Side-chain swaps in an antibody against an aphid assembly factor

A lone isoleucine sits among leucines and charged residues on a helix of the target, the cytochrome c oxidase assembly factor 6 homolog from Aphidinae. The binder was an antibody Fv. Every structure and outcome described here came from computation, and none was measured.

Target sequence: MSSKEEFLSKTERTKCWLSRDNFWECLRSNNDKSDKCTDLRLIYESSCPPQWVKHFDRKYSYLKFKEKMEKDGYEPLNEK

Starting design: VH: QVQLVQSGAEVKKPGSSVKVSCKASGGFSRSNMYSWVRQAPGQGLEYLGWIVPKLGRTKYNEKFKGRVTITADKSTSTAYMELSSLRSEDTAVYYCARTDLPVIPGEKDFSYWGQGTMVTVSS VL: DVVMTQSPLSLPVTLGQPASISCRSSQSLVYIFGQILLYWFQQRPGQSPRRLIYKASNRASGVPDRFSGSGSGTDFTLKISRVEAEDVGVYYCMQSLHFPYTFGQGTKLEIK

A model of the two together, with the target as the first chain:
Amino acid sequence: MSSKEEFLSKTERTKCWLSRDNFWECLRSNNDKSDKCTDLRLIYESSCPPQWVKHFDRKYSYLKFKEKMEKDGYEPLNEK
Amino acid sequence: QVQLVQSGAEVKKPGSSVKVSCKASGGFSRSNMYSWVRQAPGQGLEYLGWIVPKLGRTKYNEKFKGRVTITADKSTSTAYMELSSLRSEDTAVYYCARTDLPVIPGEKDFSYWGQGTMVTVSS
Amino acid sequence: DVVMTQSPLSLPVTLGQPASISCRSSQSLVYIFGQILLYWFQQRPGQSPRRLIYKASNRASGVPDRFSGSGSGTDFTLKISRVEAEDVGVYYCMQSLHFPYTFGQGTKLEIK
């Protein structure tokens, strides 16, 4: 079977992004305790291609780290 | 329409294992989650765990950790629940239920239930 | 685990009269976007459970409009406006926000 999941329609992409955002919001609201967000994680993984999930998981960690640095007064490591 | 057909009743001795099957007539899809729930005679419902067959993911109620294993066979569209080290307290009707995982939270389906499998553990 | 407490546990009702079942959770069931992850199920004698209400107040497909759900946060109610003979059975609330998902003890509805 071809990997149709790698090529999402506009509707499918919107569902993927919404499911990601819902999962991210759940993590933020629960101090990143993922055991309270299992359902949203499943919806997110079922709505998005696996490579996108890996990318977005890394992006979440980066954005959270960046937010903490700015709150604590640290300068970003990647200056341009 | 989806139908969930479970395996027949079983009588088991304490210390043994039981494996209950749940065949989904409509097949598996990526967003389907199969749940296992039990009901002791005259008692309420207790959630055991779930599997999403297409993602290969499971989650178990910690009360049963180490004794419950939930698996699926994608070629036959059949989910399984195995409970080991059986005790008399495990006597119950075991149900499988199917959930679609909709993007909008709280719209989980839970409309499709198997007919139940009576498991009797007697010494 | 989140404890779901139903009352009453036994509910005898005269045909045609209203019925009301209460369910209380030990933790809030309010989720993001204001969604409330609370279900009501009906189990008729000798049958598997059947979904009646999802998200506290939404009737599932094929459920008569005499069934309604309400509530927010931790306190929820299932109402039957006019009880019919086919409504005999046990009614359960269930939460699906905090794993493991948990059920109330059940309310047995009987006709007087």

Heavy- and light-chain residues carry the prefixes H: and L:, while target residues have none. Numbering runs sequentially along each chain. Each mutant was made from, and compared with, the working design, meaning the best so far. The first working design had no reliable pose on the target.

For H:L55->S/H:T99->G/L:F33->N, predicted binding was lower. The swaps made CDR-H2 and CDR-L1 more polar and removed a side chain from CDR-H3. With no dependable pose before or after, the loss could not be traced to a contact.

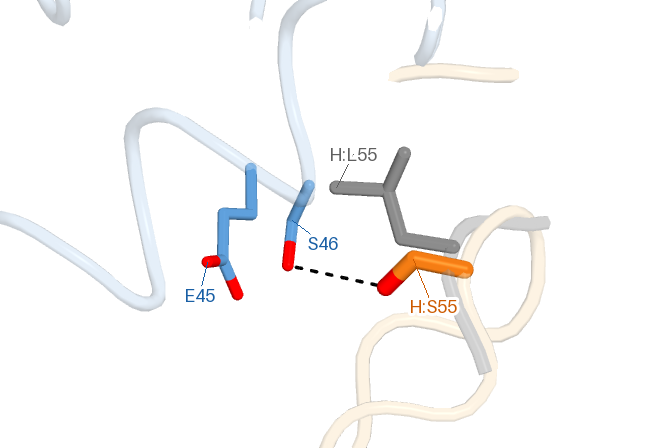
H:L55->S near target E45 and S46, with the old binder laid onto the new pose, the old side chain gray, the new one orange and target residues blue. Only one of the repeated predictions is pictured each time, with dashes for its possible hydrogen bonds; the text goes by what most predictions agree on, which may be fewer bonds.

With H:V52->D/H:P102->I/L:I32->R, modelled binding went down. Charges replaced hydrophobic side chains in CDR-H2 and CDR-L1, and CDR-H3 lost a proline. Charges are costly to bury without a partner, but the pose was too uncertain to show whether that applied.

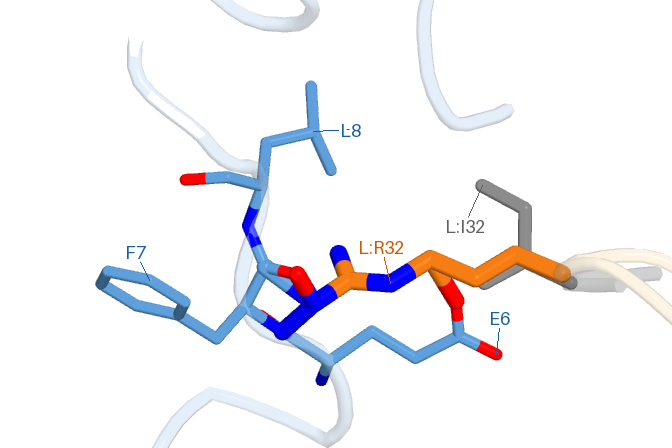
L:I32->R near target E6, F7 and L8, with the old binder overlaid on the new pose.

The mutant carrying H:R30->L/H:R57->F/H:L101->S was predicted to underperform the working design. CDR-H1 and CDR-H2 each traded an arginine for a hydrophobic residue, while a CDR-H3 leucine became small and polar. No trustworthy contacts emerged to explain the result.

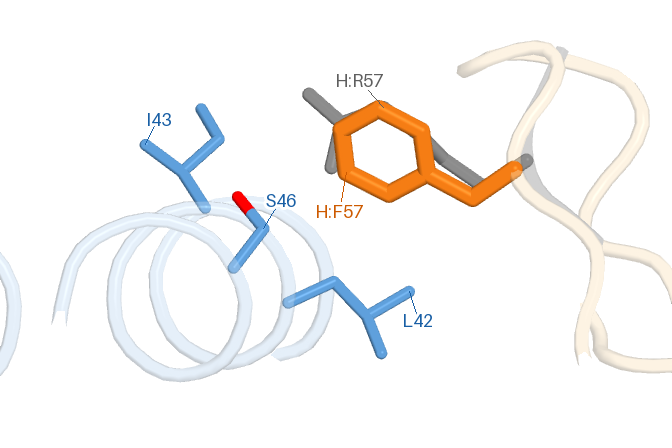
H:R57->F near target L42, I43 and S46, with the old binder superposed on the new pose.

For H:R57->I/L:Y31->T/L:Y101->D, computed binding was weaker. This removed the same CDR-H2 arginine along with aromatic rings in CDR-L1 and CDR-L3. The placement stayed unresolved, and no single swap could be blamed.

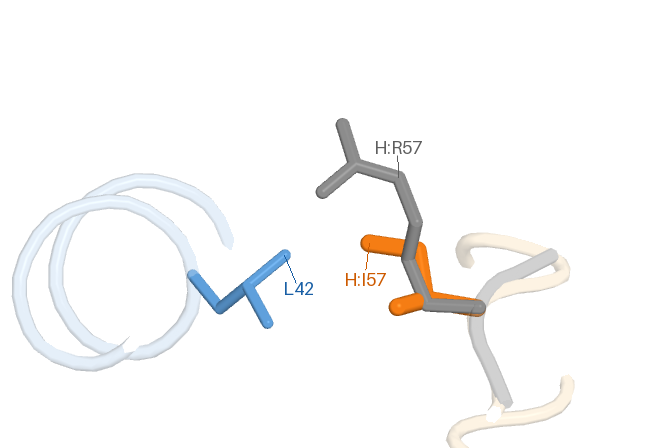
H:R57->I near target L42, with the old binder laid onto the new pose.

With H:L55->T alone, predicted binding fell. Threonine is shorter and more polar than leucine, so CDR-H2 may have lost useful hydrophobic surface, although there was no settled pose to support that inference.

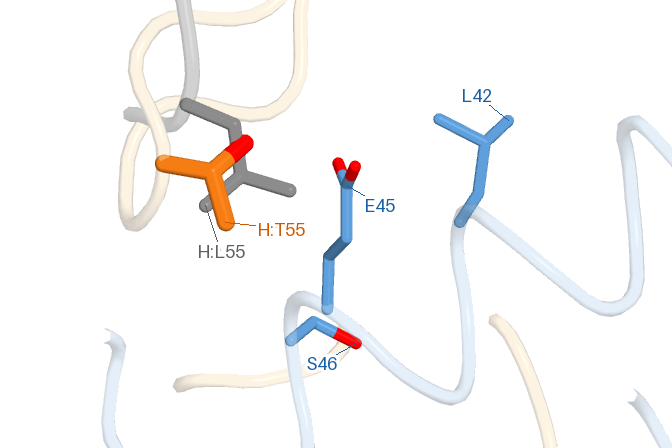
H:L55->T with target L42, E45 and S46.

The H:L55->T/L:F33->N mutant also trailed the working design in modelled binding, again without a reliable pose. Because the threonine had been unfavorable alone, this said little about exchanging the CDR-L1 ring for an amide.

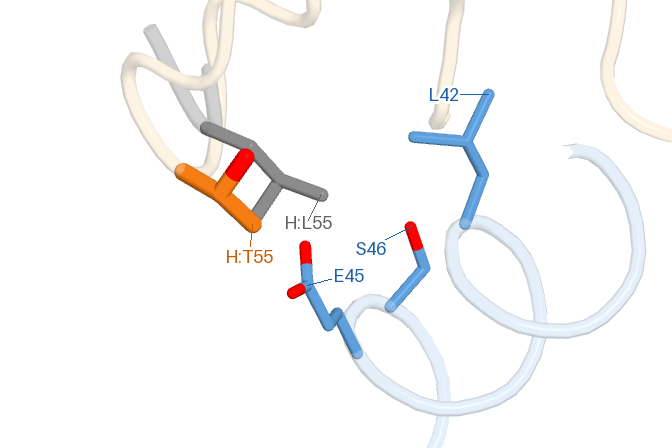
H:L55->T in the double mutant, with target L42, E45 and S46.

For H:W50->S/H:L101->Y/H:P105->N, expected binding was lower. CDR-H2 gave up a large aromatic side chain, while CDR-H3 gained one and lost a proline. The complex remained too uncertain for a structural explanation.

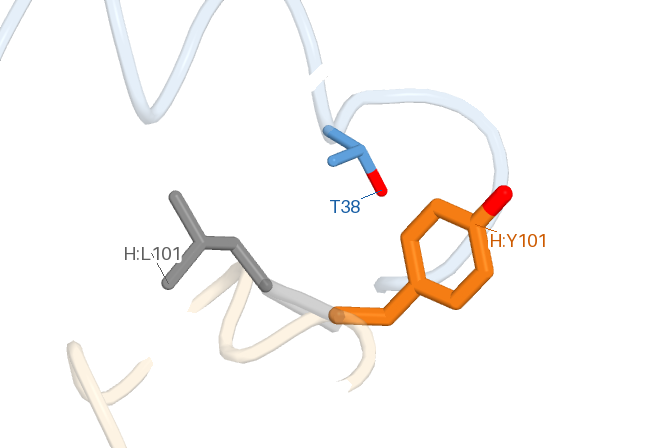
H:L101->Y near target T38, with the old binder overlaid on the new pose.

With H:L55->K/L:F33->D, computed binding dropped. Hydrophobic residues in CDR-H2 and CDR-L1 became charged, which may have made those loops harder to bury, but the binder still had no clear placement.

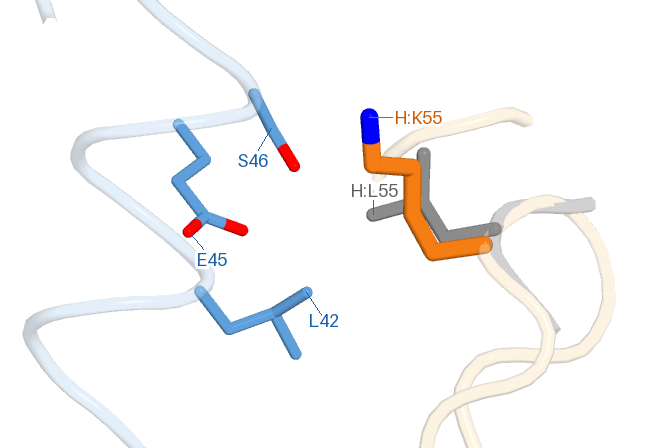
H:L55->K near target L42, E45 and S46, with the old binder superposed on the new pose.

The mutant carrying only H:P102->I outperformed the working design in predicted binding. A credible pose appeared, in which H:I102 of CDR-H3 just grazed target I43. So faint a contact hardly explained the gain, and releasing the proline's backbone constraint may have let the loop fit better. The same swap had lost alongside H:V52->D/L:I32->R, showing how companions can hide a useful change. This mutant became the working design.

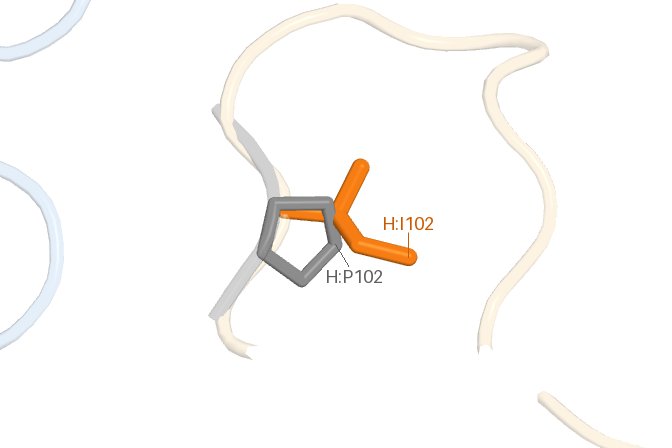
H:P102->I, with no target residue close enough to be drawn.

With H:L55->S/H:F110->D, modelled binding went up. H:L55 had rested against target E45, whereas the serine only brushed S46. Position H:110 in CDR-H3 made no lasting target contact in either form. The pose shifted, bringing H:R30 against L8 and H:I102 against K15 and L18, while H:V52 and H:L101 left L42 and H:V103 left K15.

The gain plausibly came from this reseating, which gave the isoleucine nonpolar partners in a leucine and the stalk of a lysine. Neither swap was tested alone, so neither earned the credit. Both were carried forward.

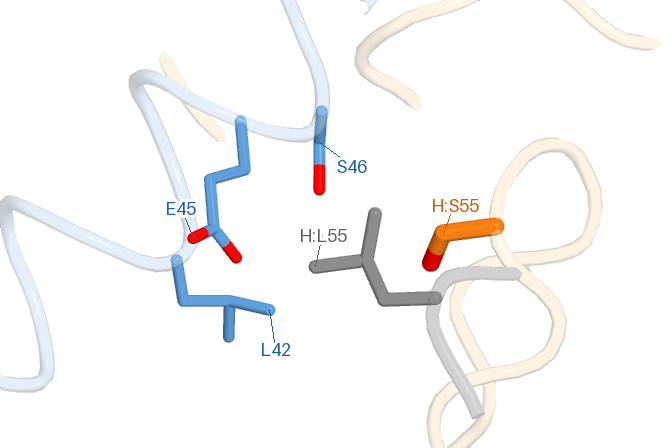
H:L55->S with target L42, E45 and S46.

The H:M33->L/H:S55->T/L:I32->L mutant roughly matched the working design in predicted binding. Position H:33 in CDR-H1 had no stable target contact before or after. H:T55 sat more fully against target S46 than serine had, and L:L32 covered C26 and L40 as isoleucine had. These conservative swaps were not kept.

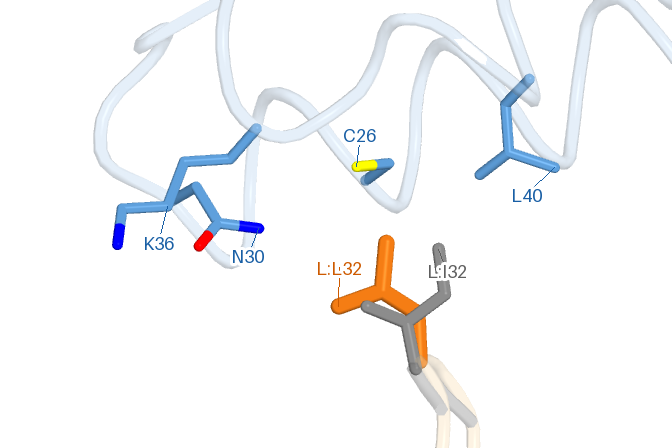
L:I32->L with target C26, N30, K36 and L40.

For H:S55->T alone, computed binding was about steady. Adding a methyl group again turned a glancing touch on target S46 into packing, but closer contact with a small polar residue apparently offered little. The working design kept its serine.

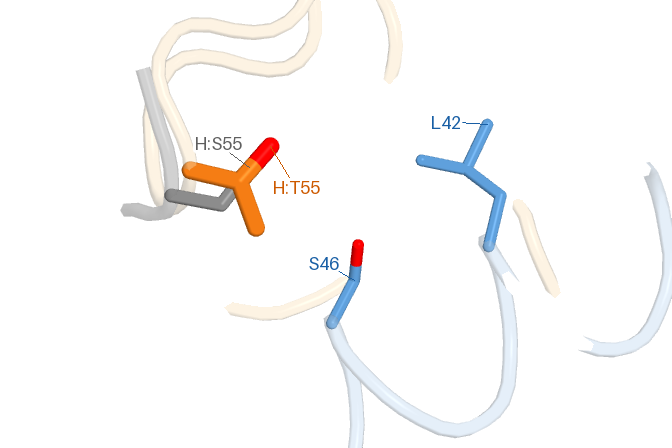
H:S55->T with target L42 and S46.

With H:G106->D/L:I32->L/L:F33->N, predicted binding fell sharply, and the pose was no longer reliable. L:F33 had lain against target N22, E25 and L40, next to L:I32 on C26 and L40. Since leucine had already preserved the latter contacts, suspicion fell on the other swaps. Asparagine lacks the broad nonpolar face of phenylalanine, making that a likely cause. However, H:G106, despite having no steady target contact, may have allowed a CDR-H3 shape that aspartate disfavored. The mutant was set aside.

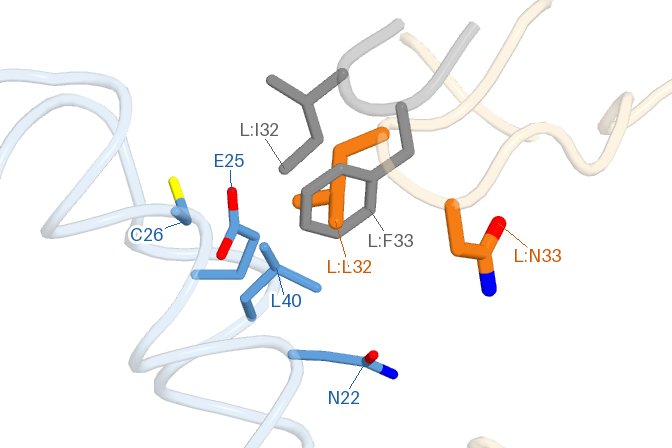
L:I32->L/L:F33->N with target N22, E25, C26 and L40.

The mutant carrying L:I32->L/L:H98->G was about level with the working design in modelled binding. Leucine only skimmed target C26 and L40, where isoleucine had packed, and neither histidine nor glycine at L:98 in CDR-L3 held a target contact. The working design was unchanged.

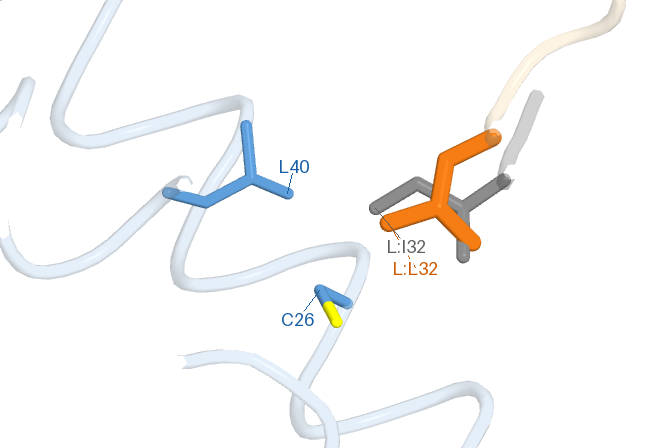
L:I32->L with target C26 and L40.

For L:I32->L/L:H98->G/L:P100->S, predicted binding was higher. L:L32 retained the packing on target C26 and L40, and L:G98 formed a backbone hydrogen bond to D39 that histidine had not made. Across the interface, H:R30 left S46 and gained C48 and P49, while H:S31 met S47.

Only L:P100->S separated this mutant from the previous one, yet that CDR-L3 position had no persistent target contact as either residue. Removing the proline probably acted indirectly, letting the nearby backbone turn toward D39. Whether it would have helped without the glycine or leucine was untested. All three swaps were kept.

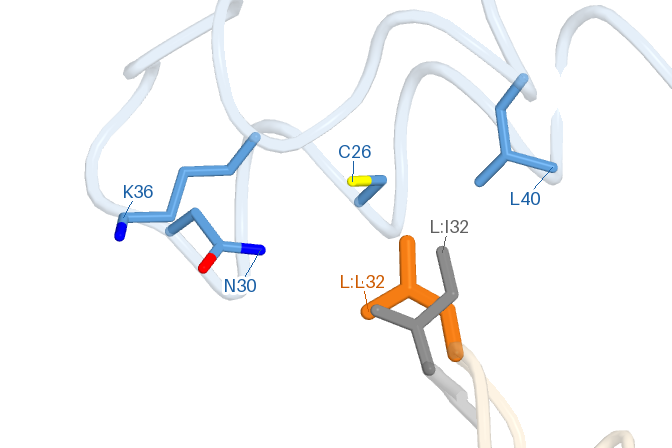
L:I32->L with target C26, N30, K36 and L40.

That mutant was the best overall, differing from the start by H:L55->S/H:P102->I/H:F110->D/L:I32->L/L:H98->G/L:P100->S. Its predicted binding was far better than that of the starting design, although confidence in the modelled interface was only moderate.

Final design: VH: QVQLVQSGAEVKKPGSSVKVSCKASGGFSRSNMYSWVRQAPGQGLEYLGWIVPKSGRTKYNEKFKGRVTITADKSTSTAYMELSSLRSEDTAVYYCARTDLIVIPGEKDDSYWGQGTMVTVSS VL: DVVMTQSPLSLPVTLGQPASISCRSSQSLVYLFGQILLYWFQQRPGQSPRRLIYKASNRASGVPDRFSGSGSGTDFTLKISRVEAEDVGVYYCMQSLGFSYTFGQGTKLEIK

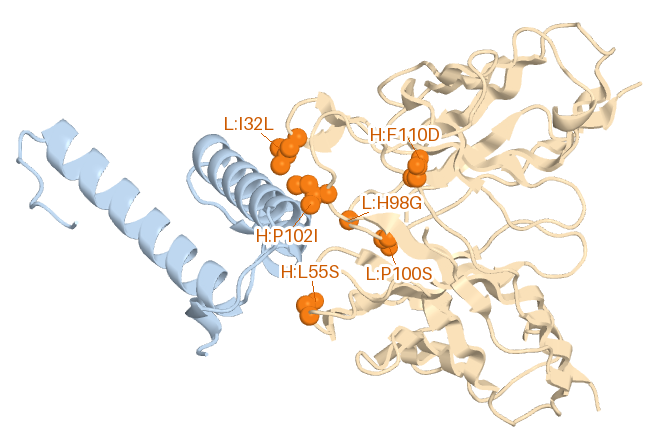
The whole final complex, with the target pale blue, the binder pale orange and side chains that differ from the start as orange spheres.

Against this target, the predictions favored broad hydrophobic coverage of the helices. An aliphatic side chain at H:102 reached target K15, L18, S19 and I43, supported by H:L101 on I43, H:I104 on T11, T14 and K15, and H:P105 on L18. Aromatic rings covered neighboring surface, with H:W50 on L42, L:F99 on D39, L42 and I43, L:Y31 on D39, and L:F33 on N22, E25 and L40. Either isoleucine or leucine at L:32 suited C26 and L40. Polar anchoring came from a salt bridge between H:R57 and E45 and the backbone bond from L:G98 to D39, while H:R30 lay along S47, C48 and P49. Many of these roles rested on the modelled pose rather than on isolated swaps.

The predictions disfavored combinations that put charges at H:52 and L:32, removed H:R57 or stripped away the aromatic rings, most sharply the one joining L:F33->N with H:G106->D. Extra packing on S46 from H:55 brought no clear benefit. What they favored was keeping the nonpolar contacts while replacing the prolines at H:102 and L:100, probably so that both CDR3 loops could settle against the target.